The target is a GH16 domain-containing protein from Fusarium.

Target sequence: MDQEHVSVADGVLTLTAEPRDDQEVPIHYLSGAIHAKSTFTVTQGGGYDISAEFIAPVDRGTWPAFWLNAASGWPPEIDIAEWKGFGKISFNTFNTSDEVTALDRDYPNPQEWHSVRAELRDKNGHDVRVKFFLDGVEQTTQYGRDYVGAGLRLIVNYQTEGSSGSPGPTTPTTFQVRNVVVISLN

Starting minibinder sequence: RDAKFEYESKDGDKVSVTLDIELDDDQDFSAIFFHPVNFDGKNYILVVEVEKDGDDDDVEAEFVEI

The predicted pose of the binder on its target:
Amino acid sequence: MDQEHVSVADGVLTLTAEPRDDQEVPIHYLSGAIHAKSTFTVTQGGGYDISAEFIAPVDRGTWPAFWLNAASGWPPEIDIAEWKGFGKISFNTFNTSDEVTALDRDYPNPQEWHSVRAELRDKNGHDVRVKFFLDGVEQTTQYGRDYVGAGLRLIVNYQTEGSSGSPGPTTPTTFQVRNVVVISLN
Amino acid sequence: RDAKFEYESKDGDKVSVTLDIELDDDQDFSAIFFHPVNFDGKNYILVVEVEKDGDDDDVEAEFVEI
């Protein structure tokens, strides 16, 4: 791994993005940490609680994310937290490229630790209800159509620009993560 | 309740991690914790799997180098 962009201290993973590289810091670290355990599937009557804590930048051109992506095909996709610059955090659930439930919220005090949690539950044997929490407070409830039985990979990544705007910061920026937990109720 | 484990690297460095799980004693669950750790100049993810089945707990842990 490229140690210049990844550091670990005191239980904290720090990802650093350089301004001019169009750099994606590769973050399959969590999904690759235990290959057989990096795929999560909501079963009938079951679900997951997926949580972590972050110090995430929200300046224009900073684009960190904590999300679930389909292990094969697409959708499903659940963005548990996507920081798209402009002082905002987003919560998104994708059913098609044109059918996305999304909510953007102000993200104050981005230099402090904040917690996010997604509560995934089978709704009706086919669809998954996703509740999104920021600092323990529910922000939105969204629904993933036909998500039951679909394998999901958990991803933490940090990119610059793209949906977070251009130009990005002129100095290196960091994204920090700790306390990543997946609880299964399947 | 706290799930605590200790791990020793092949070079003798010791890592202690405590995970705080807030669930009922009689509730079954499984959990995976991903704990970043650095020792001996290398970065790892300590992956801790916990399974609670009645009064019995199983804990397994693995270091995965980043």
């Amino acid at each position: 791994m490229d140690q210049e962009h990844v550091s670990v201290a005191d239980g904290v993973l720090t990802l650093t993005a350089e301004p001019r590289d169009d750099q994606e810091v590769p973050i399959h670290y969590l999904s690759g940490a235990i290959h057989a355990k990096s795929t999560f599937t909501v079963t009938q009557g079951g679900g997951y609680d997926i949580s972590a804590e972050f110090i995430a930048p929200v300046d224009r051109g900073t684009w960190p994310a904590f999300w679930l992506n389909a292990a094969s095909g697409w959708p499903p996709e659940i963005d548990i937290a996507e920081w798209k610059g402009f002082g905002k955090i987003s919560f998104n659930t994708f059913n098609t490229s044109d059918e996305v439930t999304a909510l953007d919220r102000d993200y104050p005090n981005p230099q402090e630790w904040h917690s996010v949690r997604a509560e995934l539950r089978d709704k009706n044997g086919h669809d998954v209800r996703v509740k999104f929490f920021l600092d323990g407070v529910e922000q939105t409830t969204q629904y993933g159509r036909d998500y039951v039985g679909a394998g999901l990979r958990l991803i933490v990544n940090y990119q610059t620009e793209g949906s977070s705007g251009s130009p990005g910061p002129t100095t290196p920026t960091t994204f920090q993560v700790r306390n990543v937990v997946v609880i299964s109720l399947n | 309740r706290d799930a605590k484990f200790e791990y020793e690297s092949k070079d003798g460095d010791k890592v202690s991690v405590t995970l705080d799980i807030e669930l009922d004693d009689d509730q079954d669950f499984s959990a995976i914790f991903f704990h970043p750790v650095n020792f001996d100049g290398k970065n790892y993810i300590l992956v801790v799997e916990v399974e609670k089945d009645g009064d019995d707990d199983d804990v397994e842990a693995e270091f995965v180098e980043i």

The structures and outcomes here are all computed predictions, not laboratory measurements.

## Variant 1: E8T

Q: What does E8T do to binding?

A: It leaves predicted binding about the same. Position 8, on the binder's first strand, makes no lasting contact with the target as either glutamate or threonine, so the lost charge seems to matter little. The starting sequence remains the working design.

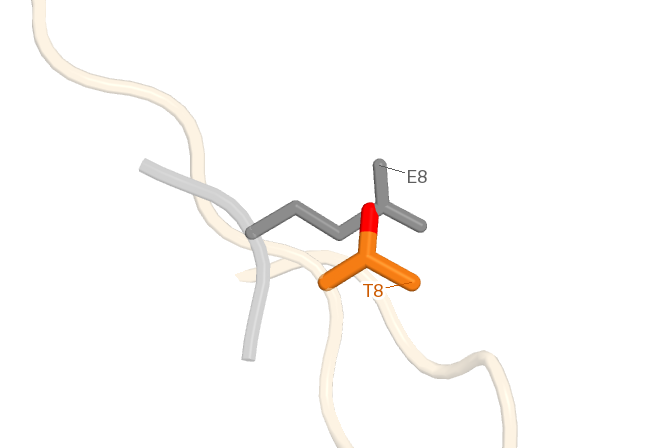
E8T has no target residue near enough to draw; close-ups show the old side chain in gray, the new one in orange and target residues in blue. These views use one predicted model apiece and draw its polar contacts as dashes; some don't hold up in repeat predictions, and the text doesn't count them.

## Variant 2: S30T+D57Y

Q: Is S30T+D57Y likely to hurt the interaction?

A: No, the predicted interaction holds about steady. Binder position 30, on strand 3, keeps its backbone hydrogen bond to target S184, while position 57, on strand 5, has no stable target contact before or after. Binder A31 and I32 lose their packing against target I183 and F40, respectively. The pair is not kept.

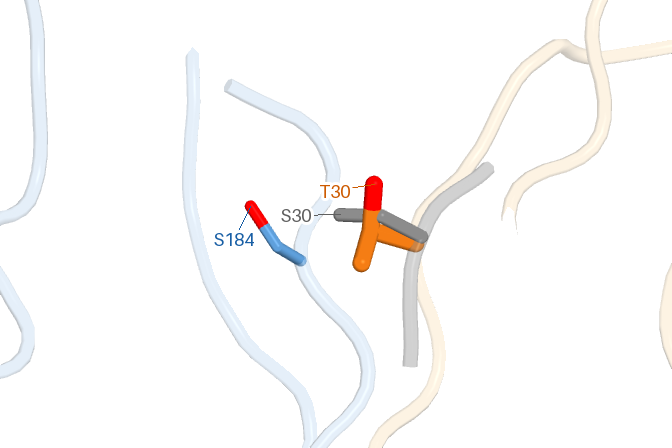
S30T is shown beside target S184.

## Variant 3: I32V+E49D

Q: Does I32V+E49D hold the target more firmly than the working design?

A: No, about as firmly in the prediction. Both side chains shorten, and packing is lost between binder position 32 (strand 3) and target F40, and between binder position 49 (strand 4) and target K37. The backbone hydrogen bond to target V182 and the salt bridge to K37 survive. The lost packing appears dispensable, and the working design stays as it is.

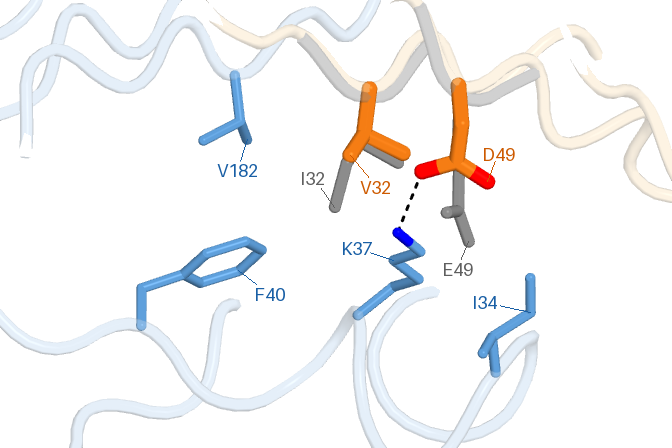
I32V+E49D is shown with target I34, K37, F40 and V182.

## Variant 4: A31P

Q: Is the A31P variant a weaker or stronger partner?

A: Weaker, according to the prediction. Binder A31, on strand 3, rests against target I183, whereas proline only grazes V182 and I183. Binder F29 and F34 gain packing on target I183 and V182, respectively, but binder I32 loses target F40. Proline has a constrained backbone and no amide hydrogen, so it probably sits poorly in a strand that pairs with the target. Alanine stays.

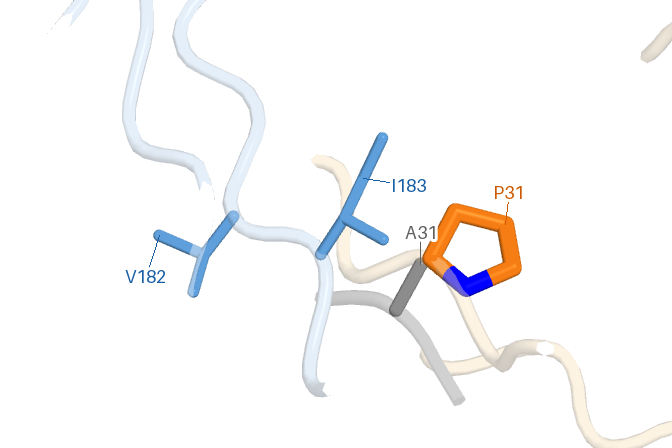
A31P is shown with target V182 and I183.

## Variant 5: S16D

Q: How does S16D affect binding?

A: Predicted binding is essentially unchanged. Neither serine nor aspartate at this site on binder strand 2 steadily engages the target, so the new charge presumably has little to act on. The mutation is not kept.

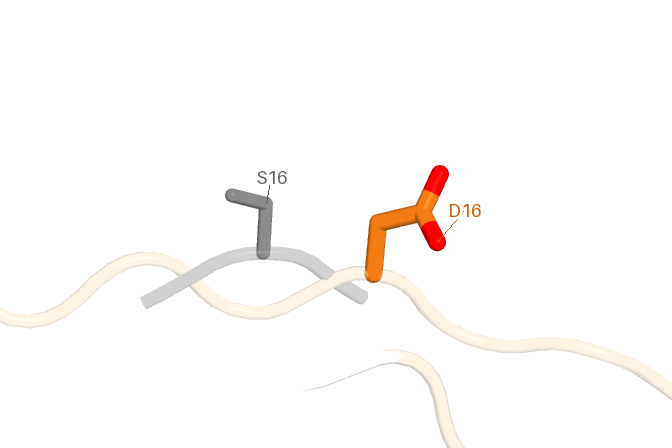
S16D is shown with no target residue close enough to draw.

## Variant 6: H35I+N38Q

Q: Could H35I+N38Q harm the interaction?

A: No, it is expected to stay much the same. On binder strand 3, H35 brushes target G11, a faint contact that isoleucine gives up. Glutamine at position 38 lies against target V8 just as the shorter asparagine does. Neither mutation is carried forward.

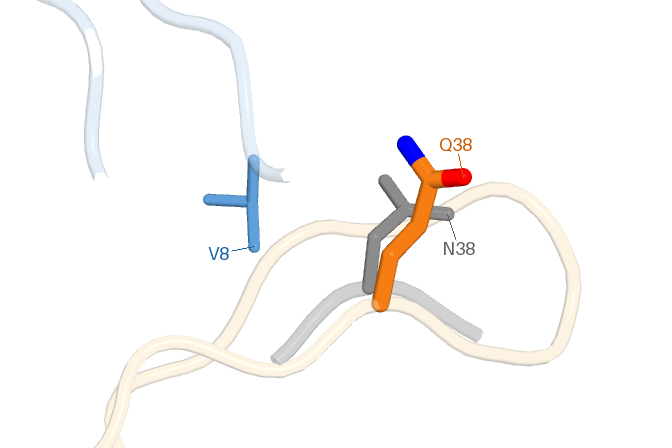
N38Q is shown beside target V8.

## Variant 7: I32Y

Q: Does I32Y leave the target more firmly bound?

A: No, the modelled grip is about equal. Tyrosine keeps the packing on target F40 and the backbone bond to V182, and adds packing against target K37 and V182. These extra contacts bring no evident gain, suggesting that the backbone matters more here than side-chain size. The working design keeps I32.

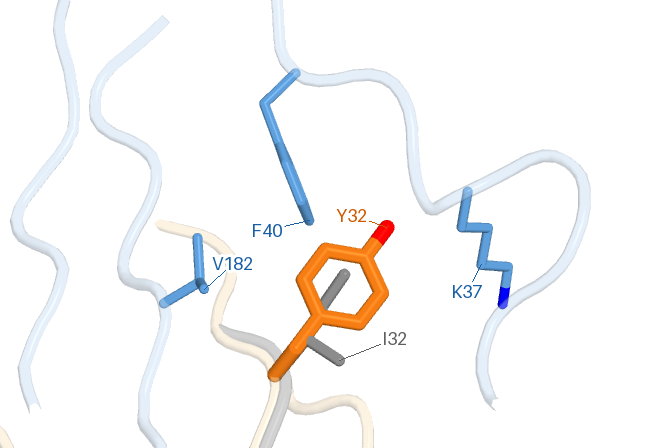
I32Y is shown with target K37, F40 and V182.

## Variant 8: G41I

Q: Does G41I make a weaker or stronger partner?

A: A far weaker one, by prediction. Binder G41 lies in a loop with no steady target contact, and the variant cannot be placed reliably on the target, so contacts offer no explanation. Glycine may allow a turn that bulky, branched isoleucine cannot adopt, or the new side chain may lack room. Glycine stays.

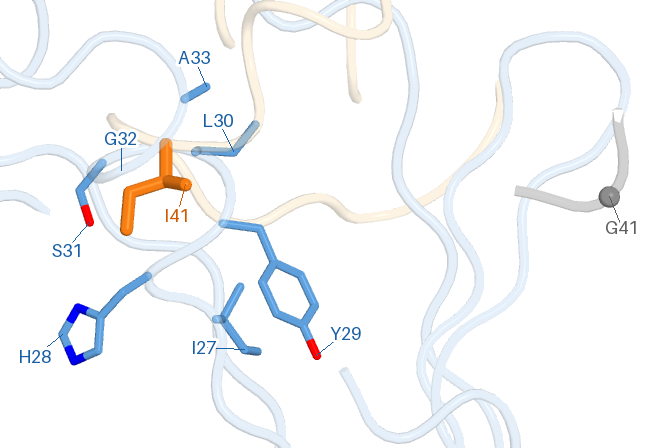
G41I is overlaid on the working design's pose, with target residues I27 through A33 drawn.

## Variant 9: E49Y

Q: What effect does E49Y have on binding?

A: It leaves computed binding roughly where it is. Binder E49 packs against target K37 and forms a salt bridge with it, while tyrosine loses both and just reaches target S38. The charge pair therefore seems optional, perhaps because water competes for those charges. The mutation is not adopted.

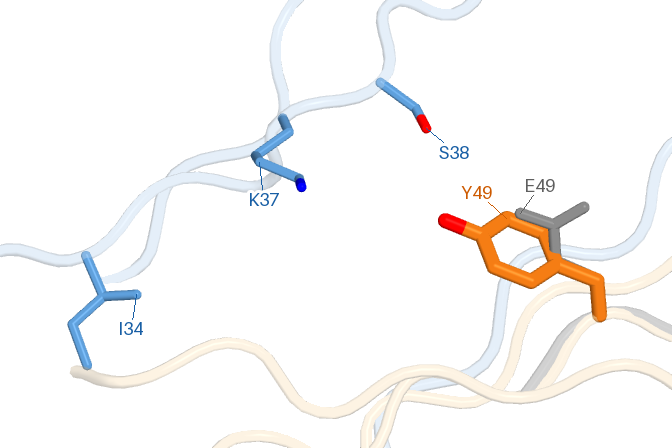
E49Y is shown with target I34, K37 and S38.

## Variant 10: L23V+F29Y

Q: Is L23V+F29Y likely to hurt the interaction?

A: No, it is predicted to help. In a binder loop, L23 has no stable target contact, while valine lightly touches target I183 and L185. On binder strand 3, F29 skims target S184, and tyrosine skims L185 as well. Binder Q27 and F33 gain packing on target L185 and N179, respectively, while binder N38 loosens from target V8.

The pair may settle the binder more snugly along the target's last strand, though neither mutation can be credited alone. Both enter the working design.

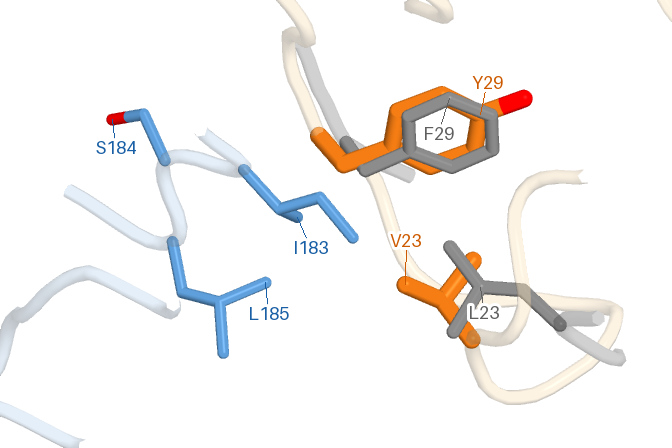
L23V+F29Y is shown with target I183, S184 and L185.

## Variant 11: I66S

Q: Does I66S hold the target more firmly than the new working design?

A: No, it is predicted to hold less firmly. I66, the binder's last residue, packs against target V6, while serine lies against target Y29. Binder F34 gains packing on target L30 and A33, and binder P36 gains a backbone hydrogen bond with target G11. Even so, a small polar side chain is probably a poor replacement for isoleucine on this hydrophobic surface. I66 stays.

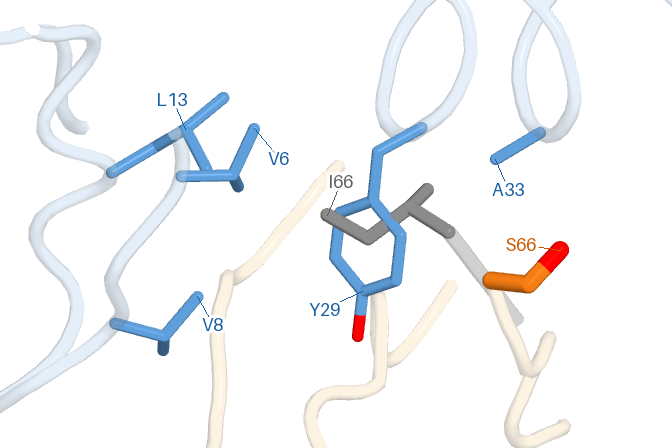
I66S is shown with target V6, V8, L13, Y29 and A33.

## Variant 12: N38R

Q: Is the N38R variant a weaker or stronger partner?

A: Apparently neither, as modelled. Binder N38 now only grazes target V8, whereas the longer arginine packs against it. Elsewhere, binder Q27 loses its packing on target L185, so the changes may offset each other. The working design keeps N38.

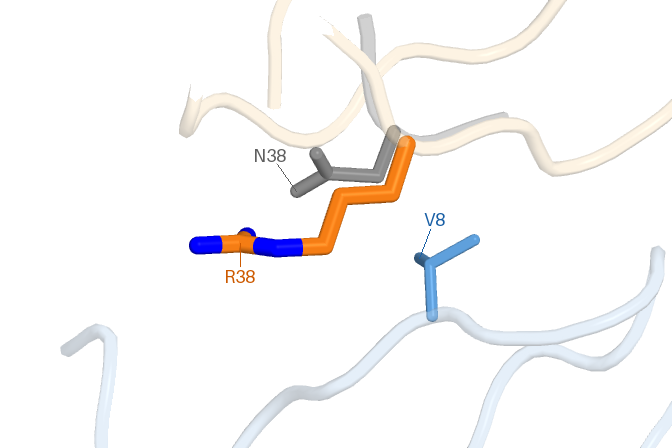
N38R is shown beside target V8.

## Variant 13: F34L

Q: What does F34L do to binding?

A: Predicted binding hardly moves. On binder strand 3, leucine preserves phenylalanine's packing on target I34 and V180 and its backbone bond to V180, and also reaches target L30. An aliphatic side chain seems to serve as well as a ring here. F34 is retained.

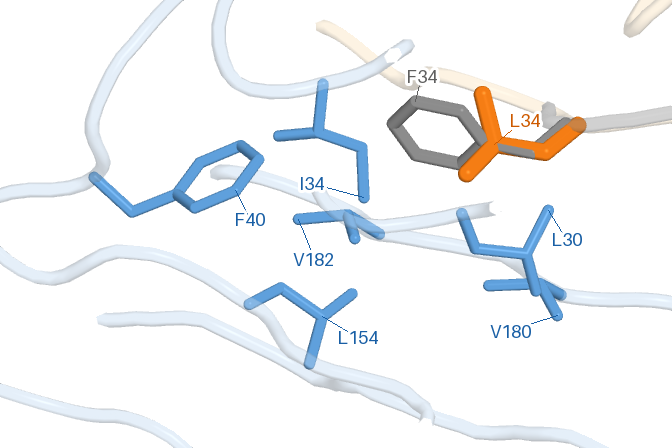
F34L is shown with target L30, I34, F40, L154, V180 and V182.

## Variant 14: S30T

Q: Would S30T on its own hurt the interaction?

A: No, it improves the predicted interaction and joins the working design. Serine and threonine make the same backbone hydrogen bond to target S184, so the contacts do not explain the gain. Threonine favors strands and may steady the pairing. However, S30T+D57Y makes no clear difference in the starting design, so the benefit may depend on L23V+F29Y, or D57Y may mask it.

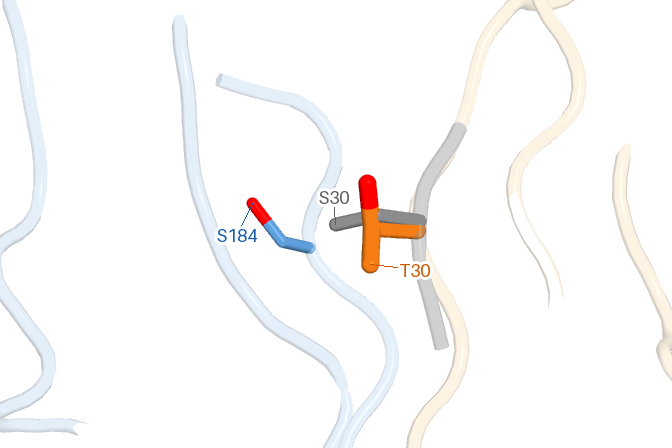
S30T is shown with target S184.

## Variant 15: A3L+V47I

Q: Does A3L+V47I leave the target more firmly bound?

A: No, less firmly in the prediction. Binder position 3, on strand 1, has no steady target contact either way, and position 47, on strand 4, packs on target K37 as either residue. Binder Q27 loses its packing on target L185, but N38R loses that too without a clear cost. The added bulk may disturb the binder's own packing, though neither mutation can be singled out. Both are dropped.

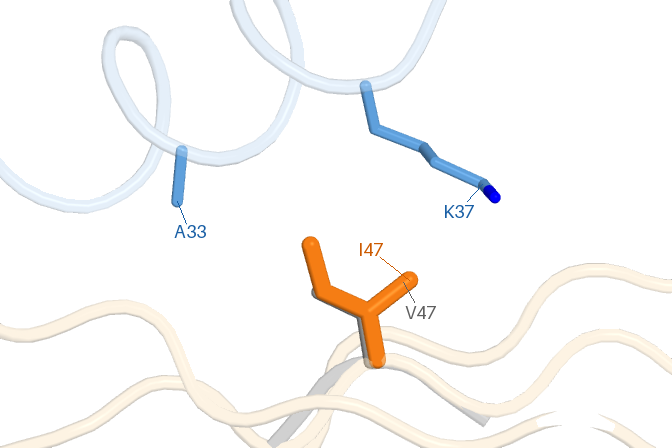
V47I is shown with target A33 and K37.

## The final design

The best design carries L23V+F29Y+S30T. It is predicted to bind far better than the start, and its interface is modelled with confidence.

Final sequence: RDAKFEYESKDGDKVSVTLDIEVDDDQDYTAIFFHPVNFDGKNYILVVEVEKDGDDDDVEAEFVEI

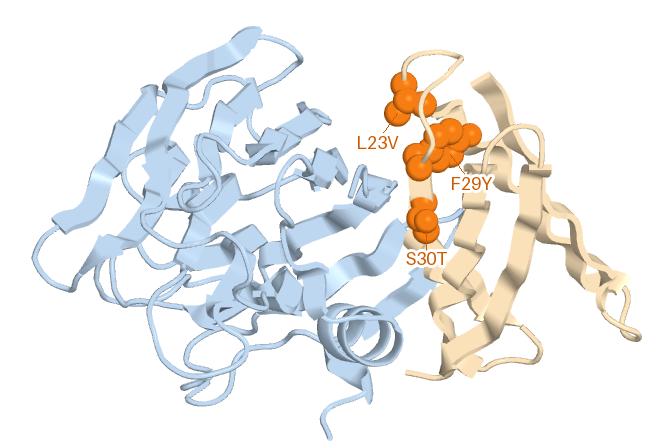
The final complex shows the target in pale blue and the binder in pale orange, with side chains that differ from the start as orange spheres.

## What this target wants

The predictions favor a binder strand that pairs with the target's C-terminal stretch, with backbone hydrogen bonds from binder positions 30, 32 and 34 to target S184, V182 and V180. Threonine is favored at 30 alongside binder V23 and Y29, with binder Q27 resting on target L185. Position 32 accepts isoleucine, valine or tyrosine, and position 34 accepts hydrophobic phenylalanine or leucine.

Largely nonpolar packing surrounds this pairing. Binder F33 meets target N179 and V181, binder P36 nestles against target V8 and G11 through L13, and binder N43 also meets V8. Binder I45, V47, V64 and I66 cover the target's helical surface at Y29, L30, A33 and K37. Of these binder positions, only 66 is tested alone, and it favors isoleucine over serine.

The predictions disfavor proline at binder position 31, the A3L+V47I pair and, above all, isoleucine in place of loop residue G41. They show little reward for extra bulk at binder positions 32 and 38, and no need for a salt bridge to target K37.